A nanobody that is to hold this face of the UbiC transcription regulator-associated domain-containing protein from Erysipelotrichaceae must solve two chemical problems at once. One part of the site is a helix rich in glutamate, which calls for positive charge and hydrogen bonds; beside it lie strands that offer greasy side chains interspersed with lysines. The structures are models, and every judgement of binding rests on a predicted interface score, not on a measurement.

Target sequence: MNMEDVHIVKELDKFSSVTHAIRAQGLHFSYKILICEVQEANRRISKQLGLSLASKVFCLKKIRIVEGKPRSIETTYVDYRKVPGIEKHDFTDQSFYDKIKELYGLESTKSEEEIFIVEANEEEKEILELQEDDNEVLLIKGKAYTDNDVSPLEYFELIAIPSFYRFRSVMPYE

Starting nanobody sequence: DVQLQASGGGSVQAGGSLRLSCVASQNIRGFSIVGWYRQVPGSQRERVALIQLPNLTYAGSVEGRFTISRDNAKNSIYLQMNNLKPEDSAVYYCRAISRNGYWGQGTQVTVSS

In silico complex, binder last:
Amino acid sequence: MNMEDVHIVKELDKFSSVTHAIRAQGLHFSYKILICEVQEANRRISKQLGLSLASKVFCLKKIRIVEGKPRSIETTYVDYRKVPGIEKHDFTDQSFYDKIKELYGLESTKSEEEIFIVEANEEEKEILELQEDDNEVLLIKGKAYTDNDVSPLEYFELIAIPSFYRFRSVMPYE
Amino acid sequence: DVQLQASGGGSVQAGGSLRLSCVASQNIRGFSIVGWYRQVPGSQRERVALIQLPNLTYAGSVEGRFTISRDNAKNSIYLQMNNLKPEDSAVYYCRAISRNGYWGQGTQVTVSS
Repeated sequence: MNMEDVHIVKELDKFSSVTHAIRAQGLHFSYKILICEVQEANRRISKQLGLSLASKVFCLKKIRIVEGKPRSIETTYVDYRKVPGIEKHDFTDQSFYDKIKELYGLESTKSEEEIFIVEANEEEKEILELQEDDNEVLLIKGKAYTDNDVSPLEYFELIAIPSFYRFRSVMPYE
Repeated sequence: DVQLQASGGGSVQAGGSLRLSCVASQNIRGFSIVGWYRQVPGSQRERVALIQLPNLTYAGSVEGRFTISRDNAKNSIYLQMNNLKPEDSAVYYCRAISRNGYWGQGTQVTVSS
């Protein structure tokens, strides 16, 4: 089977994780963890989360490998005050969202996402095993919220193989 | 603007060992990925071993025989190659990657049966 034909459908009109979409199609995935630690937020991250500069955030950065091939680099930032102790857990085979619901009762009910086509830098090309003449990737940025918060629970950035994602939206009229 | 100087290649009989060295002109702590690649004429460069902390990655064909390491104090990247086989004969290149990527000059490794 040509692995370039492997893709998932991300429903834009429903809150659905990439993990859920992969599993629904019977595909196997794993993570390679690059960062799982508490950091001080820089200016960009603090602005996205509505925090003071240098506030503590949890950072989880990982490579998602689907059917043996790296498909995305996924980074999330969460206000550490909401998830104390989270950095002590192993997310190689576990859903971050399932874990924060289990441990802290946190569940997102709304997300905002922007999708860009950008040029991969050399690190991204190496990690994603891009061909020499294939320099474009998707950049998906987003924030997720719980019902009662005006500030985001999470800010995330995803650098992804474009052919792995297929976006679908069903817009009912009226 | 980063220069990488690779050395340590040579000729060796099968079963022998070699140690490749790569010295960077700048502090290597700033590179998220460092590693060694090899190329046989007529083929694409092949990834041999990488350090992307906390992870080390090896090609299946060299796992258990090759060891990559880095010494930040000496701005150096090493590849210890043990139990060499004729199939390991290639030009070996070191690489250092951040937002930009840099290649060292090749060093020839020749393993005779």

Residues are numbered sequentially along each chain. The target's helix contributes Glu122, Glu123, Glu126 and Ile127; its strands contribute Lys32, Ile33, Leu34, Ile35, Lys61 and Ile63. In the starting nanobody, Arg47 and Arg95 form salt bridges with the helix, Ile33 and Ile97 lie against it, and Gln52, Asn55 and Thr57 reach the strands. This is the first template; a variant replaces it only when the score prefers the variant.

**Variant 1: S32G and G101R**

The mutations S32G in CDR1 and G101R in CDR3 are together predicted to be very harmful. In the template, Ser32 hydrogen-bonds to target Glu123, while Gly101 only grazes Glu122. The variant has no reliable modelled pose, so its new contacts cannot be read. Glycine has no side chain to replace the serine's hydrogen bond, which may contribute to the loss.

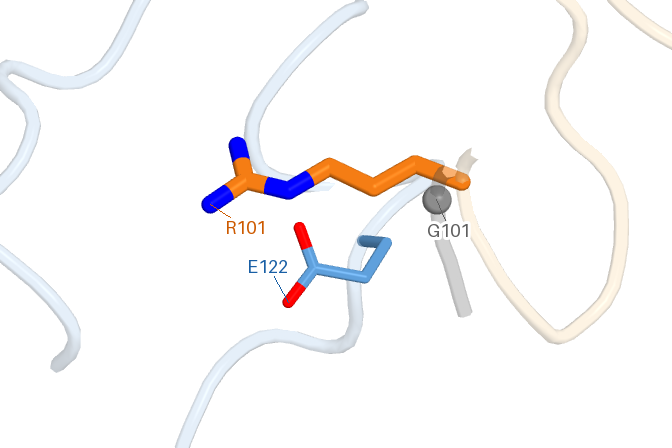
G101R beside target Glu122, with the old side chain in gray, the new one in orange and the target in blue. Throughout, dashed lines are the polar contacts of just the one model drawn; the text follows the consensus of the predictions, so the two can differ.

**Variant 2: L50N and S98Y**

L50N in CDR2 and S98Y in CDR3 are strongly disfavored by the calculation. Leu50 lies lightly against target Glu126, and Ser98 pairs backbone to backbone with Glu123. The model does not place the variant dependably. Tyrosine is much bulkier than serine and may fit poorly at a position that works through its backbone, though the two mutations cannot be separated.

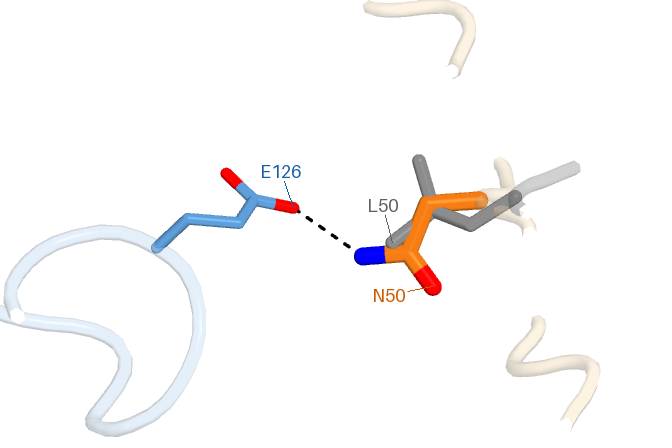
L50N near target Glu126.

**Variant 3: N55K and R95K**

With N55K in CDR2 and R95K in CDR3, affinity is expected to fall sharply. The Asn55 side chain hydrogen-bonds to the backbone of target Ile33, and Arg95 forms salt bridges with Glu122 and Glu126. Lys95 keeps the positive charge, but Lys55 adds another close to target Lys32, a plausible source of repulsion. Without a dependable pose, this remains a guess.

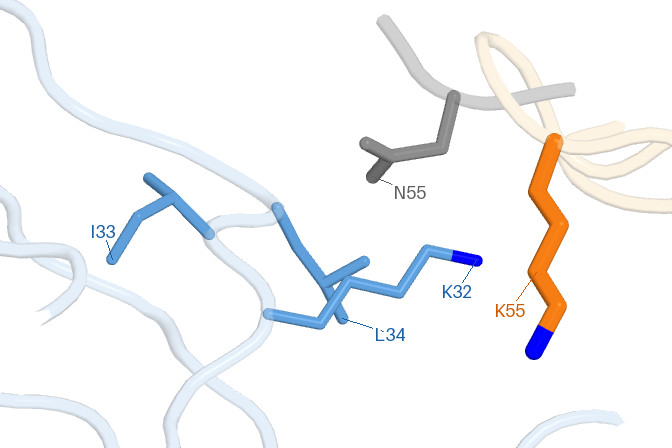
N55K near target Lys32, Ile33 and Leu34.

**Variant 4: N55Y and S98G**

N55Y and S98G are predicted to be harmless as a pair: the score is essentially unchanged, and the template stays. Tyr55 keeps the hydrogen bond to the backbone of Ile33 and adds contact with Lys32 and Ile33. Gly98, however, loses its pairing with Glu123, and the neighboring Arg99 loses its backbone pairing with Glu122. Gains at the strands may offset losses at the helix.

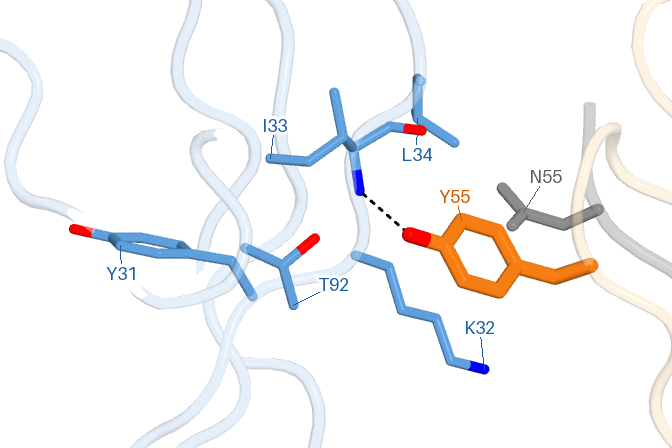
N55Y among target Tyr31, Lys32, Ile33, Leu34 and Thr92.

**Variant 5: S32K and P54F**

The score places the variant carrying S32K and P54F far below the template. Ser32 hydrogen-bonds to Glu123; Pro54, in CDR2, lightly meets Ile33 and Leu34. A lysine facing glutamate and a phenylalanine near greasy strands both look reasonable on paper, yet the model finds no trustworthy arrangement. The contacts do not explain why.

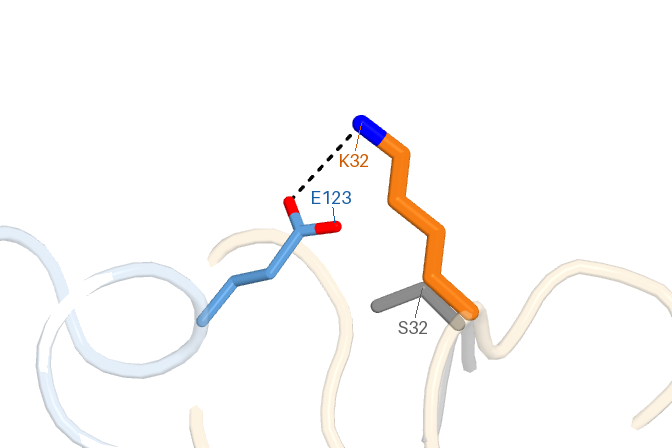
S32K near target Glu123.

**Variant 6: Q52M and P54G**

Q52M and P54G, both in CDR2, are together predicted to be helpful, and the variant becomes the template. Gln52 lies against target Leu34 and Ile127; Met52 touches these lightly, along with Lys32 and Ile63. Gly54 makes no lasting contact, but neighboring Leu53 now rests on Leu34 and Ile35, and Ile33 gains contact with Glu123. The backbone pairings of Ser98 and Arg99 are absent from this model. Methionine's nonpolar side chain plausibly suits this greasy patch better than glutamine's amide.

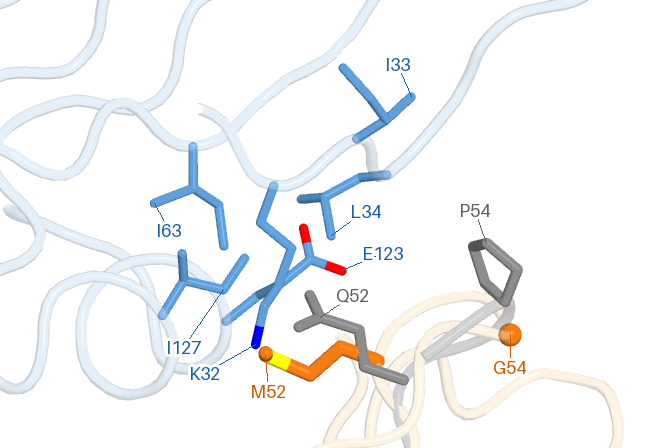
Q52M and P54G near target Lys32, Ile33, Leu34, Ile63, Glu123 and Ile127.

**Variant 7: N55D and G101D**

N55D and G101D are predicted to be very harmful to the new template. Asn55 now lies against Lys32 while bonding to the backbone of Ile33, and Gly101 still only grazes Glu122. No dependable pose shows what the aspartates do. Asp101 would bring negative charge toward Glu122, a likely cost, whereas Asp55 might have been expected to suit Lys32.

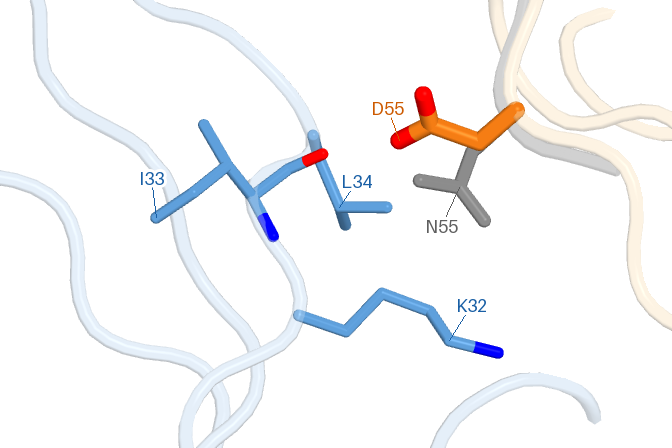
N55D laid onto the earlier design's pose, near target Lys32, Ile33 and Leu34.

**Variant 8: L53M and G101S**

The pair L53M in CDR2 and G101S in CDR3 is superior by the score, and both mutations are carried forward. Met53 keeps Leu53's contacts with Leu34 and Ile35 and extends to Lys61. Ser101 settles against Glu122, which Gly101 only grazed. Met52 also gains firmer contact with Ile127, while Asn55 trades its contact with Lys32 for a hydrogen bond to the backbone of Leu34. Added side-chain contact at both sites is a reasonable explanation, but the two contributions are not isolated.

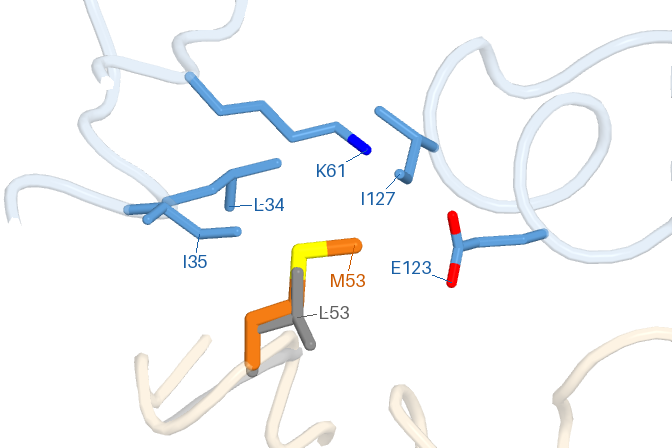
L53M near target Leu34, Ile35, Lys61, Glu123 and Ile127.

**Variant 9: R99E and S101L**

Combining R99E and S101L in CDR3 is expected to reduce affinity greatly. Arg99 touches Glu122 only lightly in the template, and Glu99 does the same; Leu101 retains Ser101's contact with that residue. The visible loss is Arg95's salt bridge with Glu122. A glutamate close to Glu122 puts like charges together, which probably weakens this side of the interface.

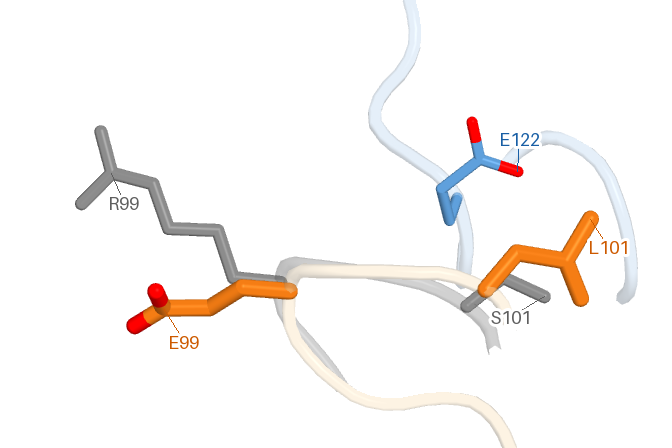
R99E and S101L near target Glu122.

**Variant 10: S32T and M53Y**

S32T in CDR1 and M53Y in CDR2 are jointly favored by the calculation and enter the template. Thr32 preserves the hydrogen bond to Glu123. Tyr53 keeps contact with Leu34 and Ile35, also meets Glu123, and hydrogen-bonds to both Lys61 and Glu123, at the cost of Asn55's bond to the backbone of Leu34. Tyrosine combines an aromatic ring with a polar hydroxyl, which plausibly suits a spot where greasy and charged residues meet.

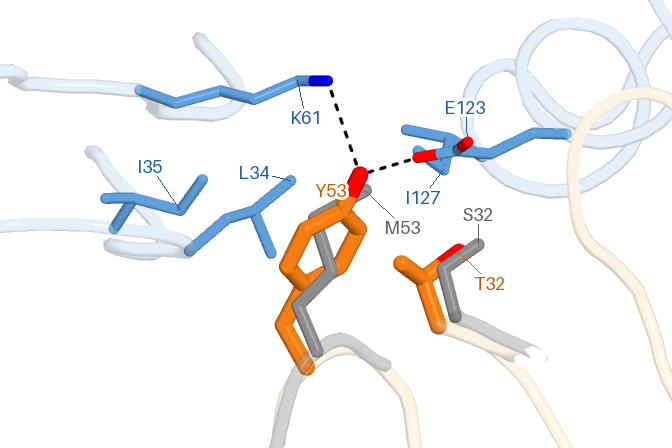
S32T and M53Y near target Leu34, Ile35, Lys61, Glu123 and Ile127.

**Variant 11: I97A and R99F**

I97A and R99F, both in CDR3, make a variant that is inferior by the score. Ile97 lies against Glu122, Glu123 and Glu126, but Ala97 holds no lasting contact. Phe99 gains Asn121 and keeps Arg99's backbone pairing with Glu122. Binder Ile33 also loses Ile127. Alanine is probably too small to fill isoleucine's place.

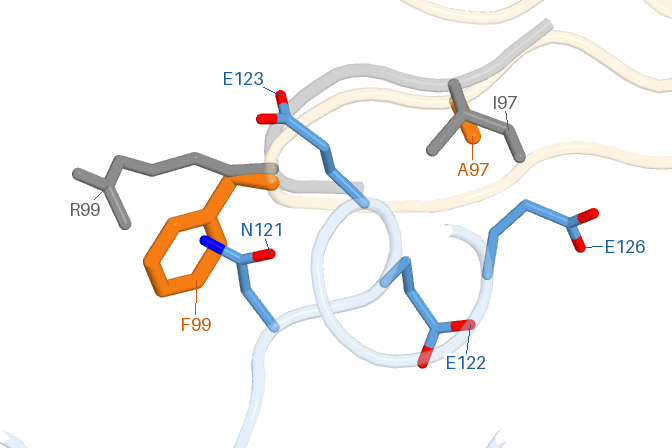
I97A and R99F near target Asn121, Glu122, Glu123 and Glu126.

**Variant 12: S98N and S101K**

S98N and S101K are predicted to be harmful together. Lys101 keeps contact with Glu122 and adds salt bridges to Glu122 and Glu132, but Asn98 only brushes Glu123, without Ser98's backbone pairing. The new charge contacts evidently do not make up for the variant's losses; the missing pairing may be one of them.

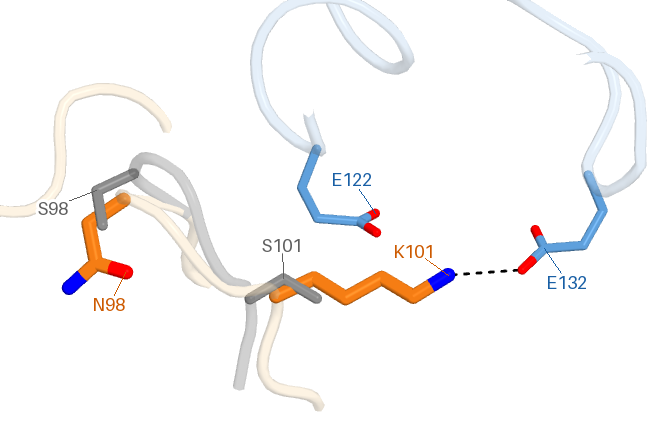
S98N and S101K near target Glu122 and Glu132.

**Variant 13: R95H and S101Y**

A large drop in affinity is expected from R95H with S101Y. Arg95 forms salt bridges with Glu122 and Glu126, whereas His95 merely touches Glu126. Tyr101 stays against Glu122, as Ser101 did. Histidine is a weaker carrier of positive charge than arginine, so the lost salt bridges offer a likely reason.

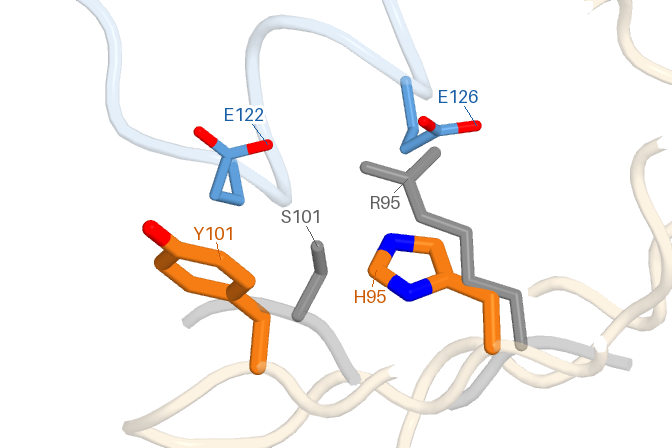
R95H and S101Y near target Glu122 and Glu126.

**Variant 14: T32Q and S101R**

The calculation disfavors T32Q combined with S101R. Thr32's hydrogen bond to Glu123 gives way to a light touch from Gln32. Arg101 keeps the contact with Glu122 and adds a salt bridge. Here too, extra positive charge at position 101 does not rescue the pair; the longer glutamine may simply fit less well than threonine.

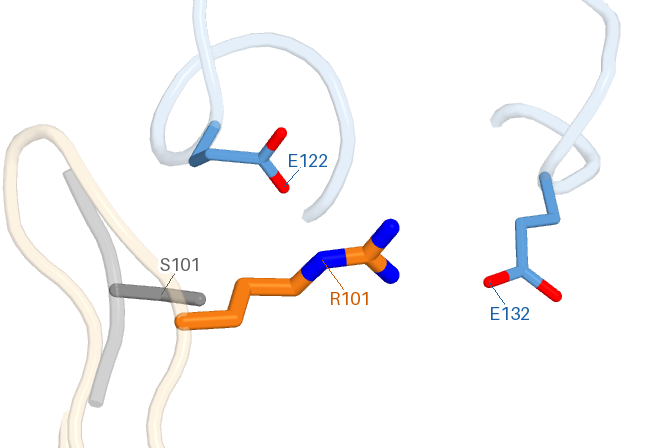
S101R near target Glu122 and Glu132.

**Variant 15: N55R and I97V**

N55R and I97V are expected to reduce affinity. Asn55 lies against Lys32 and bonds to the backbone of Ile33; Arg55 only skims Lys32, Ile33 and Leu34. Val97 keeps Glu122 and Glu123 but loses Glu126, and Thr57 loses its hydrogen bond to Lys32. Arginine beside Lys32 sets positive charge against positive charge, a probable part of the penalty.

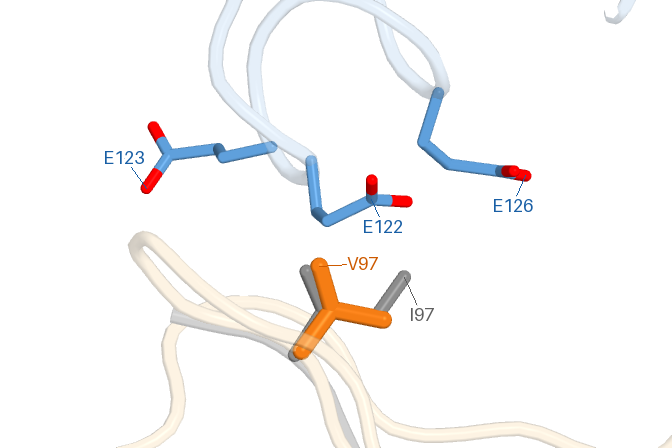
I97V near target Glu122, Glu123 and Glu126.

**Variant 16: T32Y and L50P**

T32Y and L50P are predicted to be harmful as a pair. Tyr32 lies against Glu123 but loses Thr32's hydrogen bond, and Pro50 has less contact with Glu126 than Leu50. Arg47's salt bridge with Glu129 and Thr57's bond to Lys32 also disappear. The smaller, more rigid proline may support this region less well.

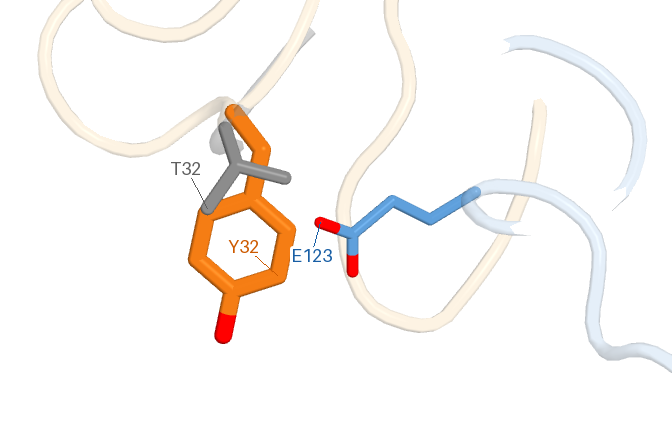
T32Y near target Glu123.

**Variant 17: L50D and Y53R**

With L50D and Y53R, both in CDR2, the score falls far below the template's. Asp50 sits close to Glu126, like charge near like charge. Arg53 keeps Leu34 but loses Tyr53's contacts with Ile35 and Glu123 and its hydrogen bonds to Lys61 and Glu123. Thr32 gains contact with Glu123, yet Ile33 loses Glu123 and Ile127, and Arg47 loses Glu129. Repulsion at position 50 is a plausible contributor.

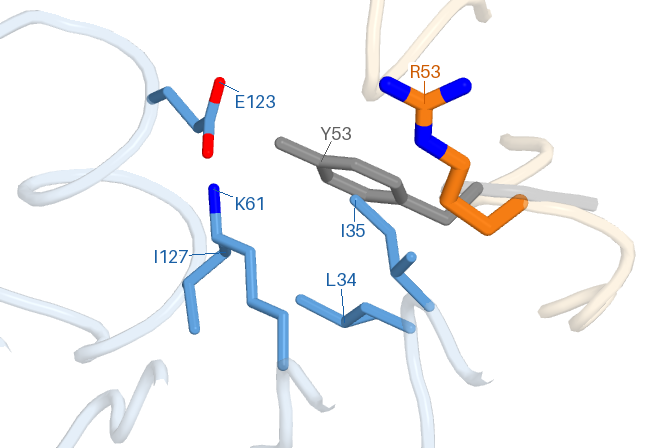
Y53R near target Leu34, Ile35, Lys61, Glu123 and Ile127.

**What the site asks of a binder**

The best design is therefore the template from variant 10, which differs from the start by S32T, Q52M, L53Y, P54G and G101S. It is predicted to be far superior to the starting nanobody, with a confidently modelled interface.

Final nanobody sequence: DVQLQASGGGSVQAGGSLRLSCVASQNIRGFTIVGWYRQVPGSQRERVALIMYGNLTYAGSVEGRFTISRDNAKNSIYLQMNNLKPEDSAVYYCRAISRNSYWGQGTQVTVSS

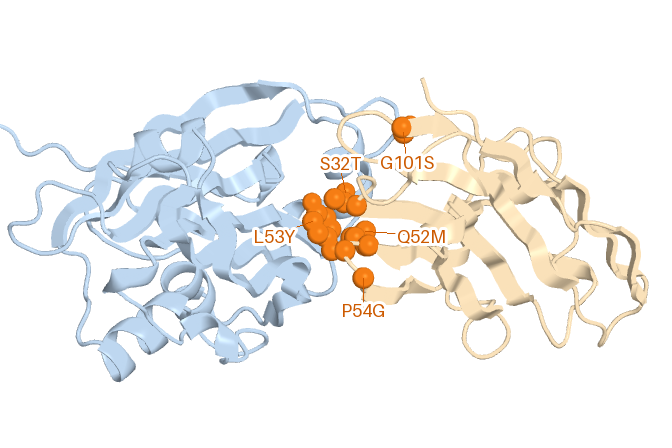
The whole final complex, with the target in pale blue, the binder in pale orange and the changed side chains as orange spheres.

For the glutamate helix, the predictions favor arginine at position 95, where neither lysine nor histidine fares well in combination, and isoleucine at 97, where alanine and valine both accompany losses. Arg47 supports the same charge pairing but is never varied. Position 32 favors a small hydroxyl side chain that bonds to Glu123, while position 50 favors leucine over asparagine, proline or aspartate. Ser98 contributes through its backbone; glycine is tolerated there in one pairing, but tyrosine and asparagine appear only in poorer variants.

Toward the strands, nonpolar methionine at 52 and tyrosine at 53 belong to the favored combinations, and asparagine at 55 serves well, with tyrosine a possible alternative. Serine at 101 is the best choice seen, and added positive charge there has not helped. What to avoid is clearest in terms of charge: new acids facing the glutamates, and new bases beside Lys32. Because every variant carries two mutations, these preferences remain computed tendencies, not isolated effects.